User: The target is the RNA-binding protein KhpA from Verrucomicrobiota.

Target sequence: MEEFLRFVIGNLVEAPEAIVLTKTEAEDRVVYHLALRKTDVPKIIGKGGHTIQAIRTLLSAAGHKRGVKATLEIVE

Starting minibinder: MSEKLTDEQLERLIEIFEDIIKESSENKEEPKELIRAVIEIIRAILKKFPNPEIAKRIEEFIRKLEKKLQ

In silico complex, binder last:
């Protein structure tokens, strides 16, 4: 899942080298914390929030396959 | 060496997306929401592809997915 997120997010932003992705795990839950350049945050969110919603949908589907609830949070 | 996305990396990305869609279909959940998410992400990535041949193949894949949305 992390490799997938790095690939997708890196292709959406202007400064992929500034991406920091960390993971917080619990028993049935994984939260990925995404830090990136402030000017790239709108690119991840997308118009009307459609892009980040799409990323979360795919992440949730991948997590379900592994029996975990996977979510993504943008941190600043 | 080139830093651009290769045909092999693209094919692997498509395989990952197909696996996710296939898993959702087996669960009989709403695959249309998942298909829309895949199309949204692929279109965003296509903005970074300078290779017209790869973009054409991805466009054909997107068209197939859009027909499933109806």
């Amino acid at each position: 899942m992390e490799e997938f997120l790095r690939f997708v997010i890196g292709n959406l932003v202007e400064a992929p080298e500034a991406i920091v992705l960390t993971k917080t795990e619990a028993e049935d839950r994984v939260v990925y914390h995404l830090a990136l350049r402030k000017t790239d945050v709108p690119k991840i969110i997308g118009k009307g929030g459609h892009t980040i919603q799409a990323i979360r949908t795919l992440l949730s589907a991948a997590g379900h396959k592994r029996g975990v609830k996977a979510t993504l949070e943008i941190v600043e | 060496m080139s830093e651009k996305l290769t045909d092999e990396q693209l094919e692997r990305l498509i395989e990952i997306f197909e696996d996710i869609i296939k898993e959702s279909s087996e669960n009989k959940e709403e695959p249309k929401e998942l298909i829309r998410a895949v199309i949204e992400i692929i279109r965003a990535i296509l903005k970074k592809f300078p290779n017209p041949e790869i973009a054409k193949r991805i466009e054909e894949f997107i068209r197939k997915l859009e027909k499933k949305l109806q």

Every structure and binding outcome here is computed rather than measured.

Binder N27 hydrogen-bonds to target H64, while binder E40 rests against target H50 and A54 and hydrogen-bonds to T51. If I introduce N27S and E40T, does predicted binding go down?

Expert: No, it holds steady, and the starting design remains the baseline. T40 still meets target H50 and A54, but both hydrogen bonds disappear, suggesting that neither is essential.

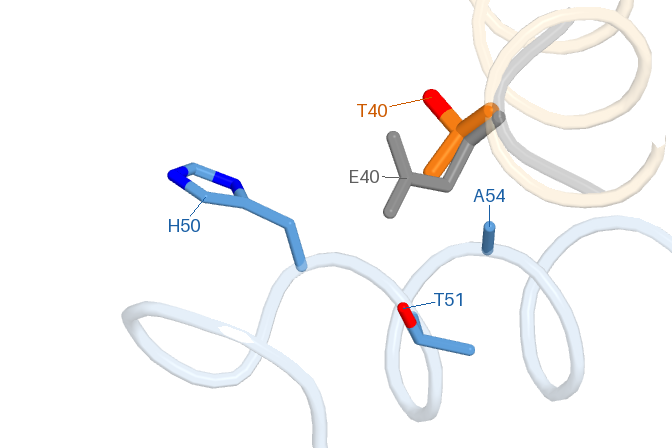
Binder E40T beside target H50, T51 and A54, with the old side chain gray, the new one orange and target residues blue. Each close-up shows one of several predicted models, with close polar atoms joined by dashes; some don't hold up in repeat predictions, and the text doesn't count them.

User: Binder I45 lies against target N11, and binder K48 grazes target N11, L12 and V13. True or false: I45N with K48Y would boost predicted affinity.

Expert: False; predicted affinity goes down, so both are dropped. No reliable pose emerges to show new contacts. Polar asparagine may be a poor substitute for isoleucine's packing surface, though the tyrosine could also be responsible.

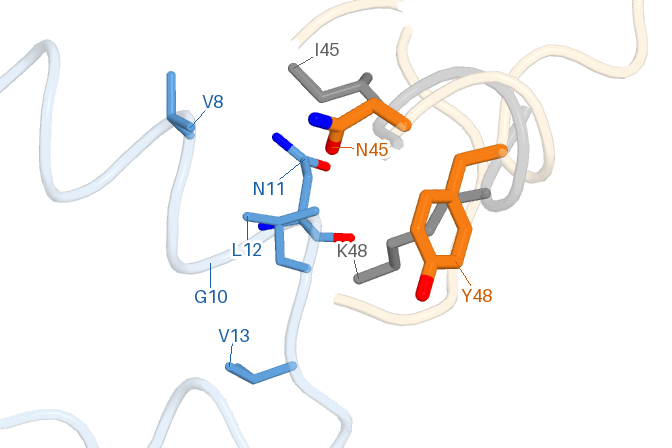
Binder K48Y and I45N near target N11, L12 and V13.

User: Binder A37 nestles among target A54, T57 and L58, and binder I20 also meets L58. Binder D19 and E33 skim target K65 and T57, respectively. Does the D19T, I20L, E33H, A37L mutant improve binding?

Expert: No, it is a large predicted regression, with no dependable pose, and is discarded. Leucine may overfill the space where alanine sits against the target helix, but no single mutation can be blamed.

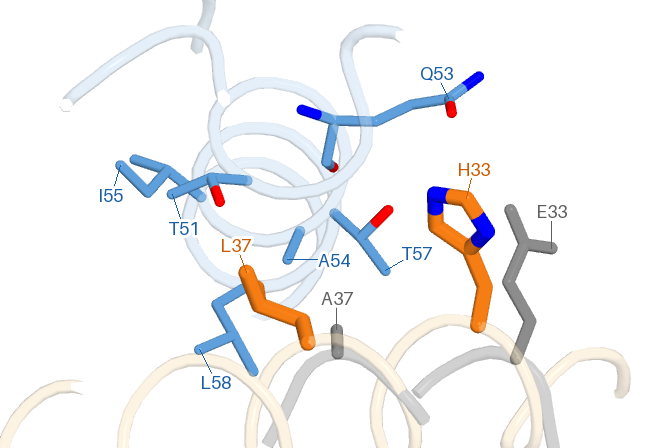
Binder A37L and E33H, overlaid on the baseline pose, near target A54, T57 and L58.

User: Binder L5 brushes target F7, and binder N27 has its hydrogen bond to target H64. With L5W and N27L, would the binder hold on more firmly?

Expert: No, it is predicted to hold about as firmly as before, so the baseline stays. W5 settles against target N11, while L27 only grazes target H64. The changes may offset each other, or both may matter little.

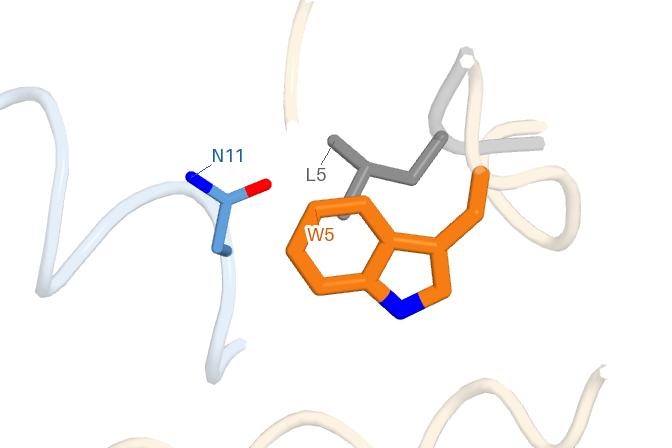
Binder L5W near target N11, with the old binder overlaid on the new pose.

User: Binder I16 contacts target F4, binder K48 skims target N11 through V13, and binder Q9 and F61 have no lasting contact. If Q9L, I16M, K48E and F61Y were made, would binding suffer?

Expert: No, predicted binding would actually improve, and all four enter the baseline. L9 meets target F7, M16 spans target E3, F4 and F7, and E48 lies against target L12 and K43. Y61 stays off the interface. Fuller hydrophobic cover of the phenylalanines may help, as may removing a positive charge near K43, but the contributions cannot be separated.

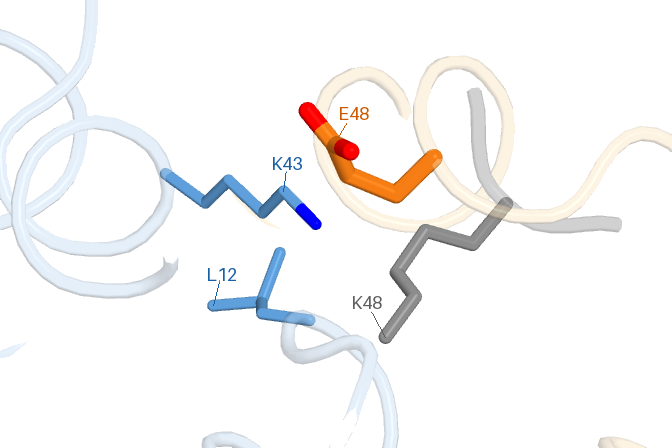
Binder K48E near target L12 and K43, with the old binder overlaid on the new pose.

User: Binder K4 just reaches target N11, and binder D7 makes no stable contact. True or false: K4R with D7P would boost affinity.

Expert: True, predicted affinity goes up, and both are carried forward. R4 hydrogen-bonds to the backbone of target G10 and V13. Binder L5 gains packing and a backbone hydrogen bond with target N11, and binder E23 forms a salt bridge with target K65. P7 has no steady partner, but proline may stiffen the start of the binder's first helix, so the gain need not come from arginine.

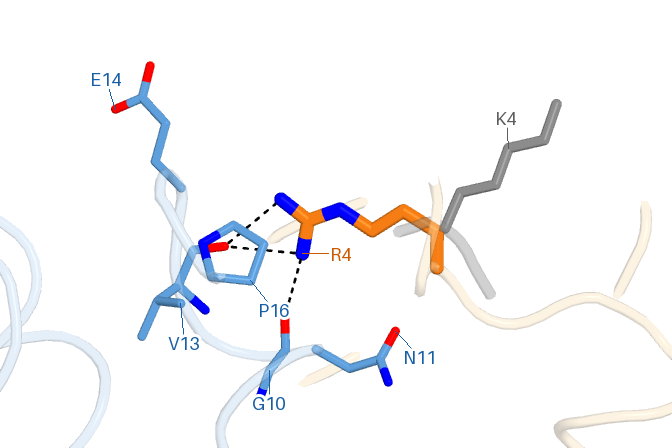
Binder K4R near target G10, N11 and V13.

User: Binder S2 and E30 sit in loops without steady target contacts. Does the S2N, E30H mutant represent an improvement?

Expert: No; predicted binding is neither better nor worse, and the baseline stands. Neither new residue engages the target, which probably explains the result.

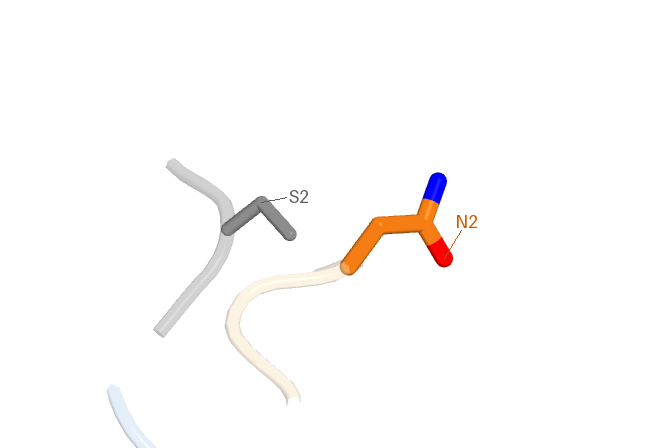
Binder S2N, with no target residue close enough to draw.

User: Binder E26 has no regular partner, while binder E40 meets target H50, T51 and A54. Would E26K with E40T give a firmer hold?

Expert: No, the modelled hold is about the same, so neither is kept. K26 makes no steady contact. T40 retains target H50 and A54 but loses the bond to T51. The salt bridge from binder E23 to target K65 also goes, apparently at little cost.

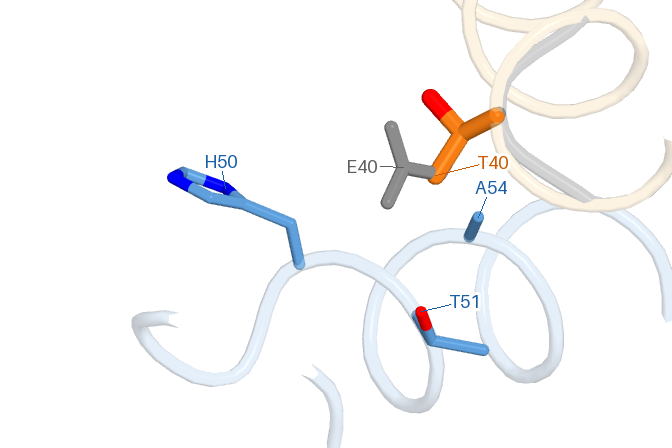
Binder E40T beside target H50, T51 and A54.

User: Binder E3 lightly touches target N11, and binder L13 grazes target F7 and V8. If E3R and L13K were made, would binding suffer?

Expert: Yes, predicted binding would suffer, and the baseline is unchanged. R3 hydrogen-bonds to the backbone of target V13, while K13 lies on target F7 and forms a salt bridge with target E3. However, binder R12 loses its own bridge to that glutamate, and binder L5 loses its hold on target N11. The new contacts may merely displace old ones, and lysine's charge may suit this hydrophobic patch poorly.

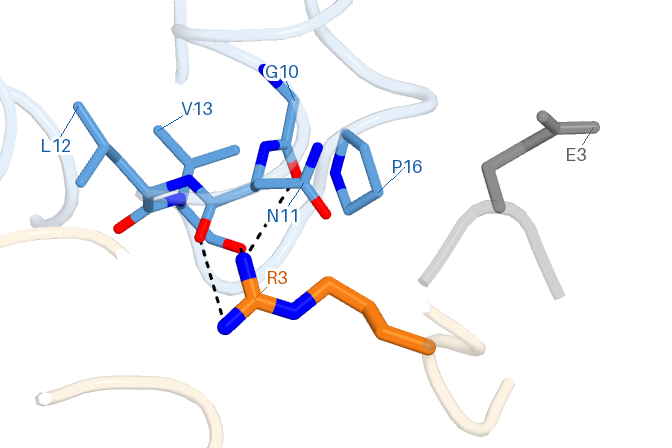
Binder E3R near target N11 and V13, with the old binder overlaid on the new pose.

User: Binder L9 rests on target F7, and binder E40 contacts target H50, T51 and A54. If I introduce L9E and E40T, does binding go down?

Expert: No, it is predicted to hold steady, and neither is adopted. E9 still leans on target F7, perhaps through its nonpolar stem, and T40 keeps target H50 and A54. Hydrogen bonds to target T51 and N11 lapse, as does binder F49's contact with target E14.

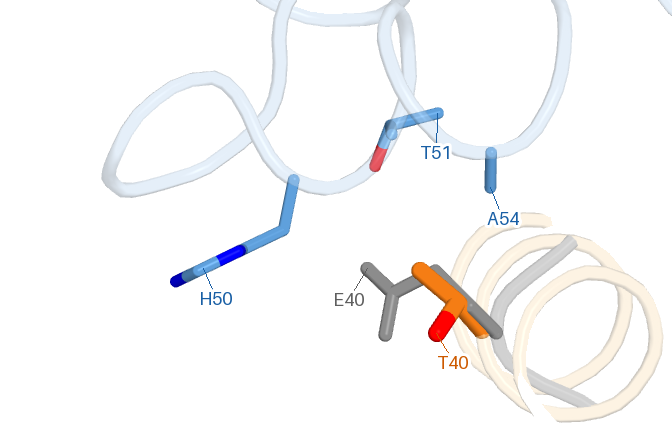
Binder E40T with target H50, T51 and A54.

User: Binder M1 has no stable contact, while binder I41 sits among target V8, A54, I55 and L58. True or false: M1S with I41V would boost affinity.

Expert: True, computed affinity rises, and both join the baseline. S1 remains unengaged, and V41 touches just target V8 and A54. Binder E40 gains packing against target T51, while binder L34 loses target L58. Valine, one carbon smaller, may let the helix seat more comfortably, although the contacts alone do not explain the gain and M1S could contribute.

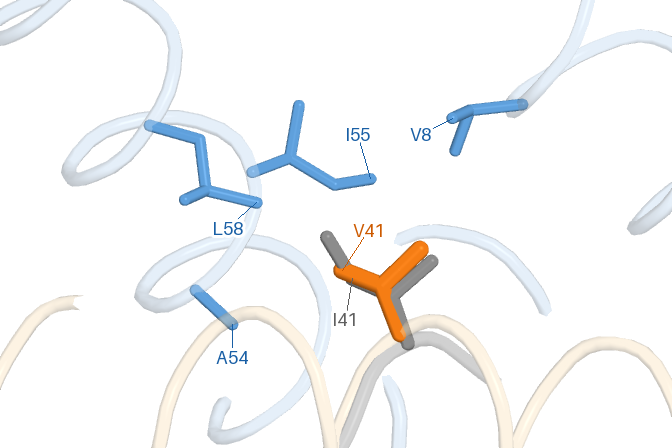
Binder I41V among target V8, A54, I55 and L58.

User: Binder M16 covers target E3, F4 and F7, and binder F17 meets target F4 and L58. Binder V38 also touches L58, and binder A44 skims target L12 and T51. Does combining M16W, F17Y, V38I and A44F improve binding?

Expert: No, the prediction is a severe regression with no trustworthy pose, so none is kept. Every mutation enlarges a side chain facing the target, and together they probably crowd a closely fitted surface.

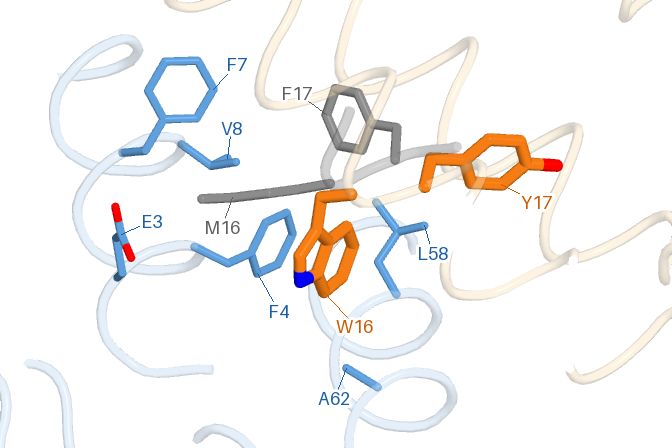
Binder M16W and F17Y near target F4, F7 and L58.

User: Binder R4 bonds to the backbone of target G10 and V13, and binder I20 now rests on target A62. Binder L13 grazes target F7 and V8, as binder A44 does target L12 and T51. Would R4H, L13I, I20Y and A44I make the binder hold more firmly?

Expert: No, it is predicted to hold far less firmly, and the baseline stays. H4 disengages, I13 brushes target F4, Y20 meets target A61, A62 and K65, and I44 presses on target L12. The pose shifts, breaking the links from binder L5 and R12 to target N11 and E3, respectively. Added bulk at 20 or 44 may be pushing the binder out of place.

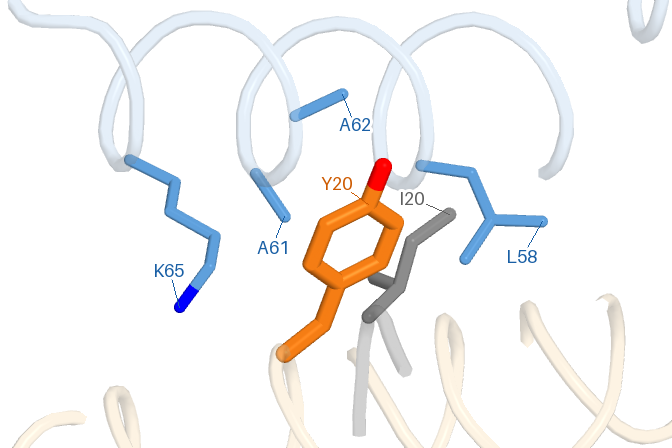
Binder I20Y near target L58, A61, A62 and K65.

User: Binder S2 now brushes target P16, and binder E26 has no steady partner. If S2N and E26K were made, would binding suffer?

Expert: No, it is expected to hold steady, and neither is retained. Neither new residue engages the target, so both positions seem peripheral. Binder L5 picks up target F7 without evident benefit.

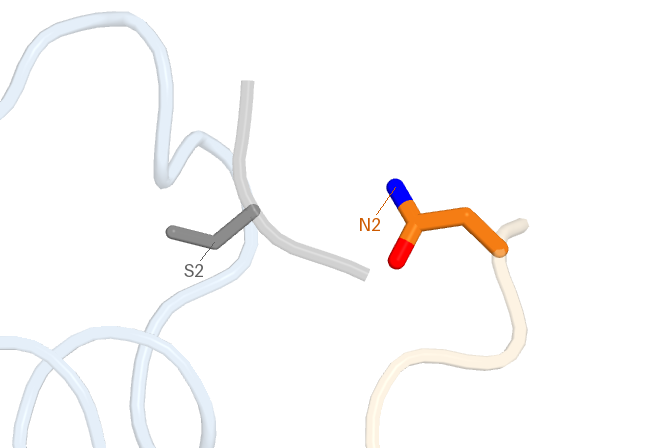
Binder S2N, with the old binder overlaid on the new pose and no target residue near enough to draw.

User: Binder L5 holds target N11 through packing and a backbone hydrogen bond, and binder A44 just reaches target L12 and T51. If I introduce L5N and A44L, does binding go down?

Expert: Yes, predicted binding drops sharply, so both are discarded. N5 loses target N11, and L44 presses against target L12 and T51. Binder E40 loses target H50 and its bond to T51, while binder M16 leaves target F7. Every mutant enlarging A44 so far fares much worse, which suggests limited room, although each also carries other mutations.

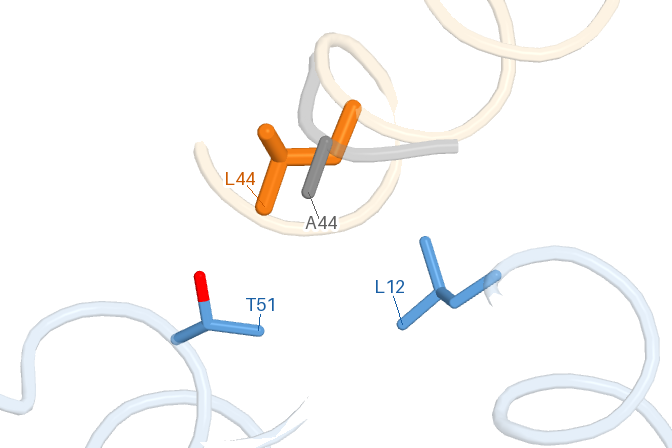
Binder A44L beside target L12 and T51.

User: Binder E40 lies against target H50, T51 and A54, hydrogen-bonding to T51, while binder K64 is off the interface. True or false: E40T with K64R would boost affinity.

Expert: False; predicted affinity stays level, and the baseline remains. T40 keeps only target A54, and R64 finds no partner. Binder R4 and F17 gain target P16 and V8, respectively, while binder L5 loses its hydrogen bond. Glutamate's longer reach again looks dispensable.

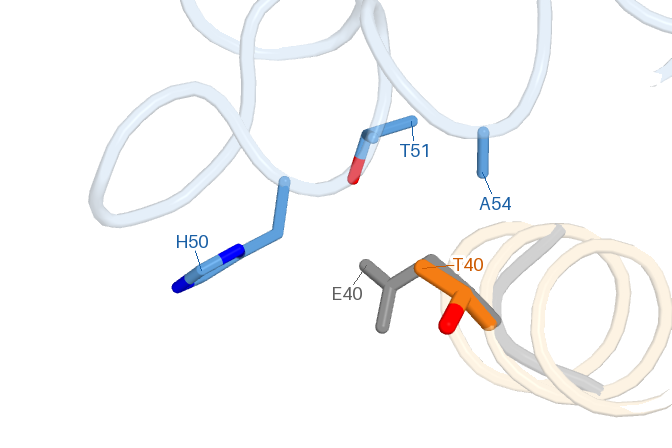
Binder E40T near target H50, T51 and A54.

User: Binder R4 bonds to the backbone of target G10 and V13, and binder F49 lies across target N11 through E14. Is the R4G, F49A mutant an improvement?

Expert: No; modelled binding is neither better nor worse, so neither is carried forward. Both new residues disengage, binder L5 loses its hydrogen bond, and binder E48 leaves target K43, while binder F17 gains target V8. The contacts do not explain why so much loss is tolerated, but neither large side chain appears essential.

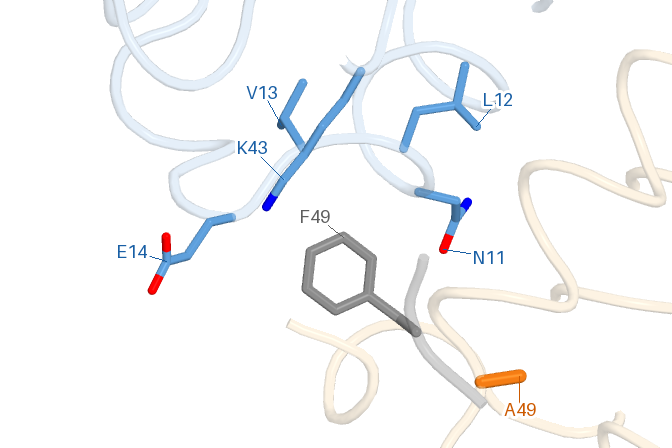
Binder F49A near target N11, L12, V13 and E14.

User: Binder E11 has no lasting contact, and binder F49 covers target N11 through E14. With E11A and F49A, would the hold be firmer?

Expert: No, it is predicted to be about as firm, and the baseline stands. Neither alanine engages the target, and binder L5 loses target N11. Binder E48 trades target K43 for L12, and binder F17 gains target V8, which may compensate.

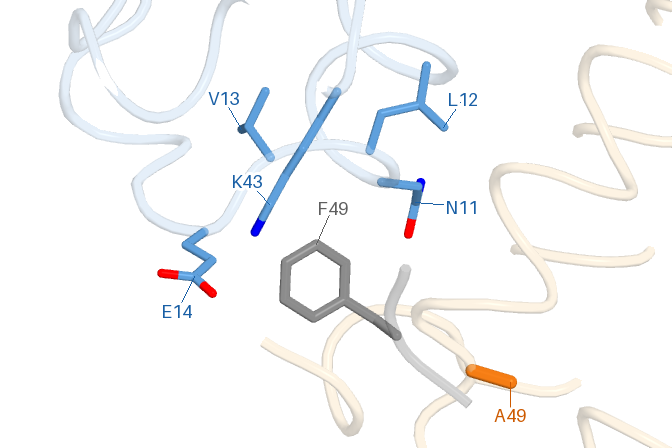
Binder F49A near target N11 through E14 and K43.

User: Which design comes out best, and what does this target want from a binder?

Expert: The best carries M1S, K4R, D7P, Q9L, I16M, I41V, K48E and F61Y. It is predicted to bind far better than the start, with a confidently modelled interface.

Final sequence: SSERLTPELLERLIEMFEDIIKESSENKEEPKELIRAVIEVIRAILKEFPNPEIAKRIEEYIRKLEKKLQ

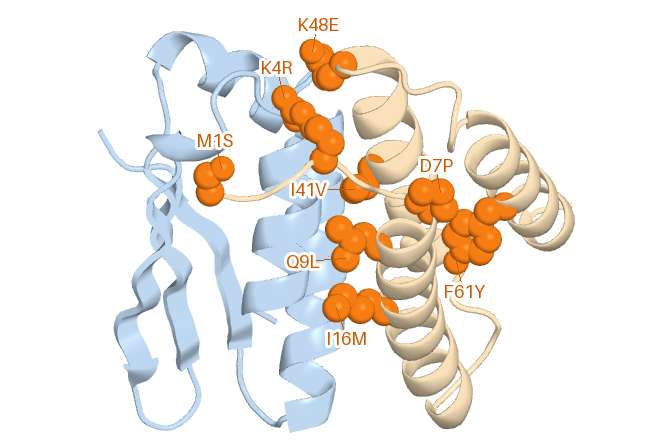
The final complex, with the target pale blue, the binder pale orange and side chains that differ from the start as orange spheres.

The predictions favor a closely fitted, largely hydrophobic face built from two binder helices. On the first, L9, M16 and F17 cover target F4 and F7, I20 meets target A62, and positively charged R12 pairs with target E3. On the second, L34 and the compact A37, V38 and V41 fit the surface formed by target V8, A54, T57, L58 and A61, while nonpolar I45 meets target N11 and L12.

The rim appears more forgiving. Binder position 40 accepts glutamate or threonine, position 9 tolerates glutamate, and R4 and F49 can be trimmed with little predicted change.

The predictions disfavor mutants that enlarge binder A37 or A44, put bulkier aromatics at 16, 17 or 20, or place lysine at 13 or asparagine at 45. Since these mutations all come in combinations, each warning is an inference. Overall, the predictions favor small side chains where the helices approach closely and nonpolar cover over the target's phenylalanines.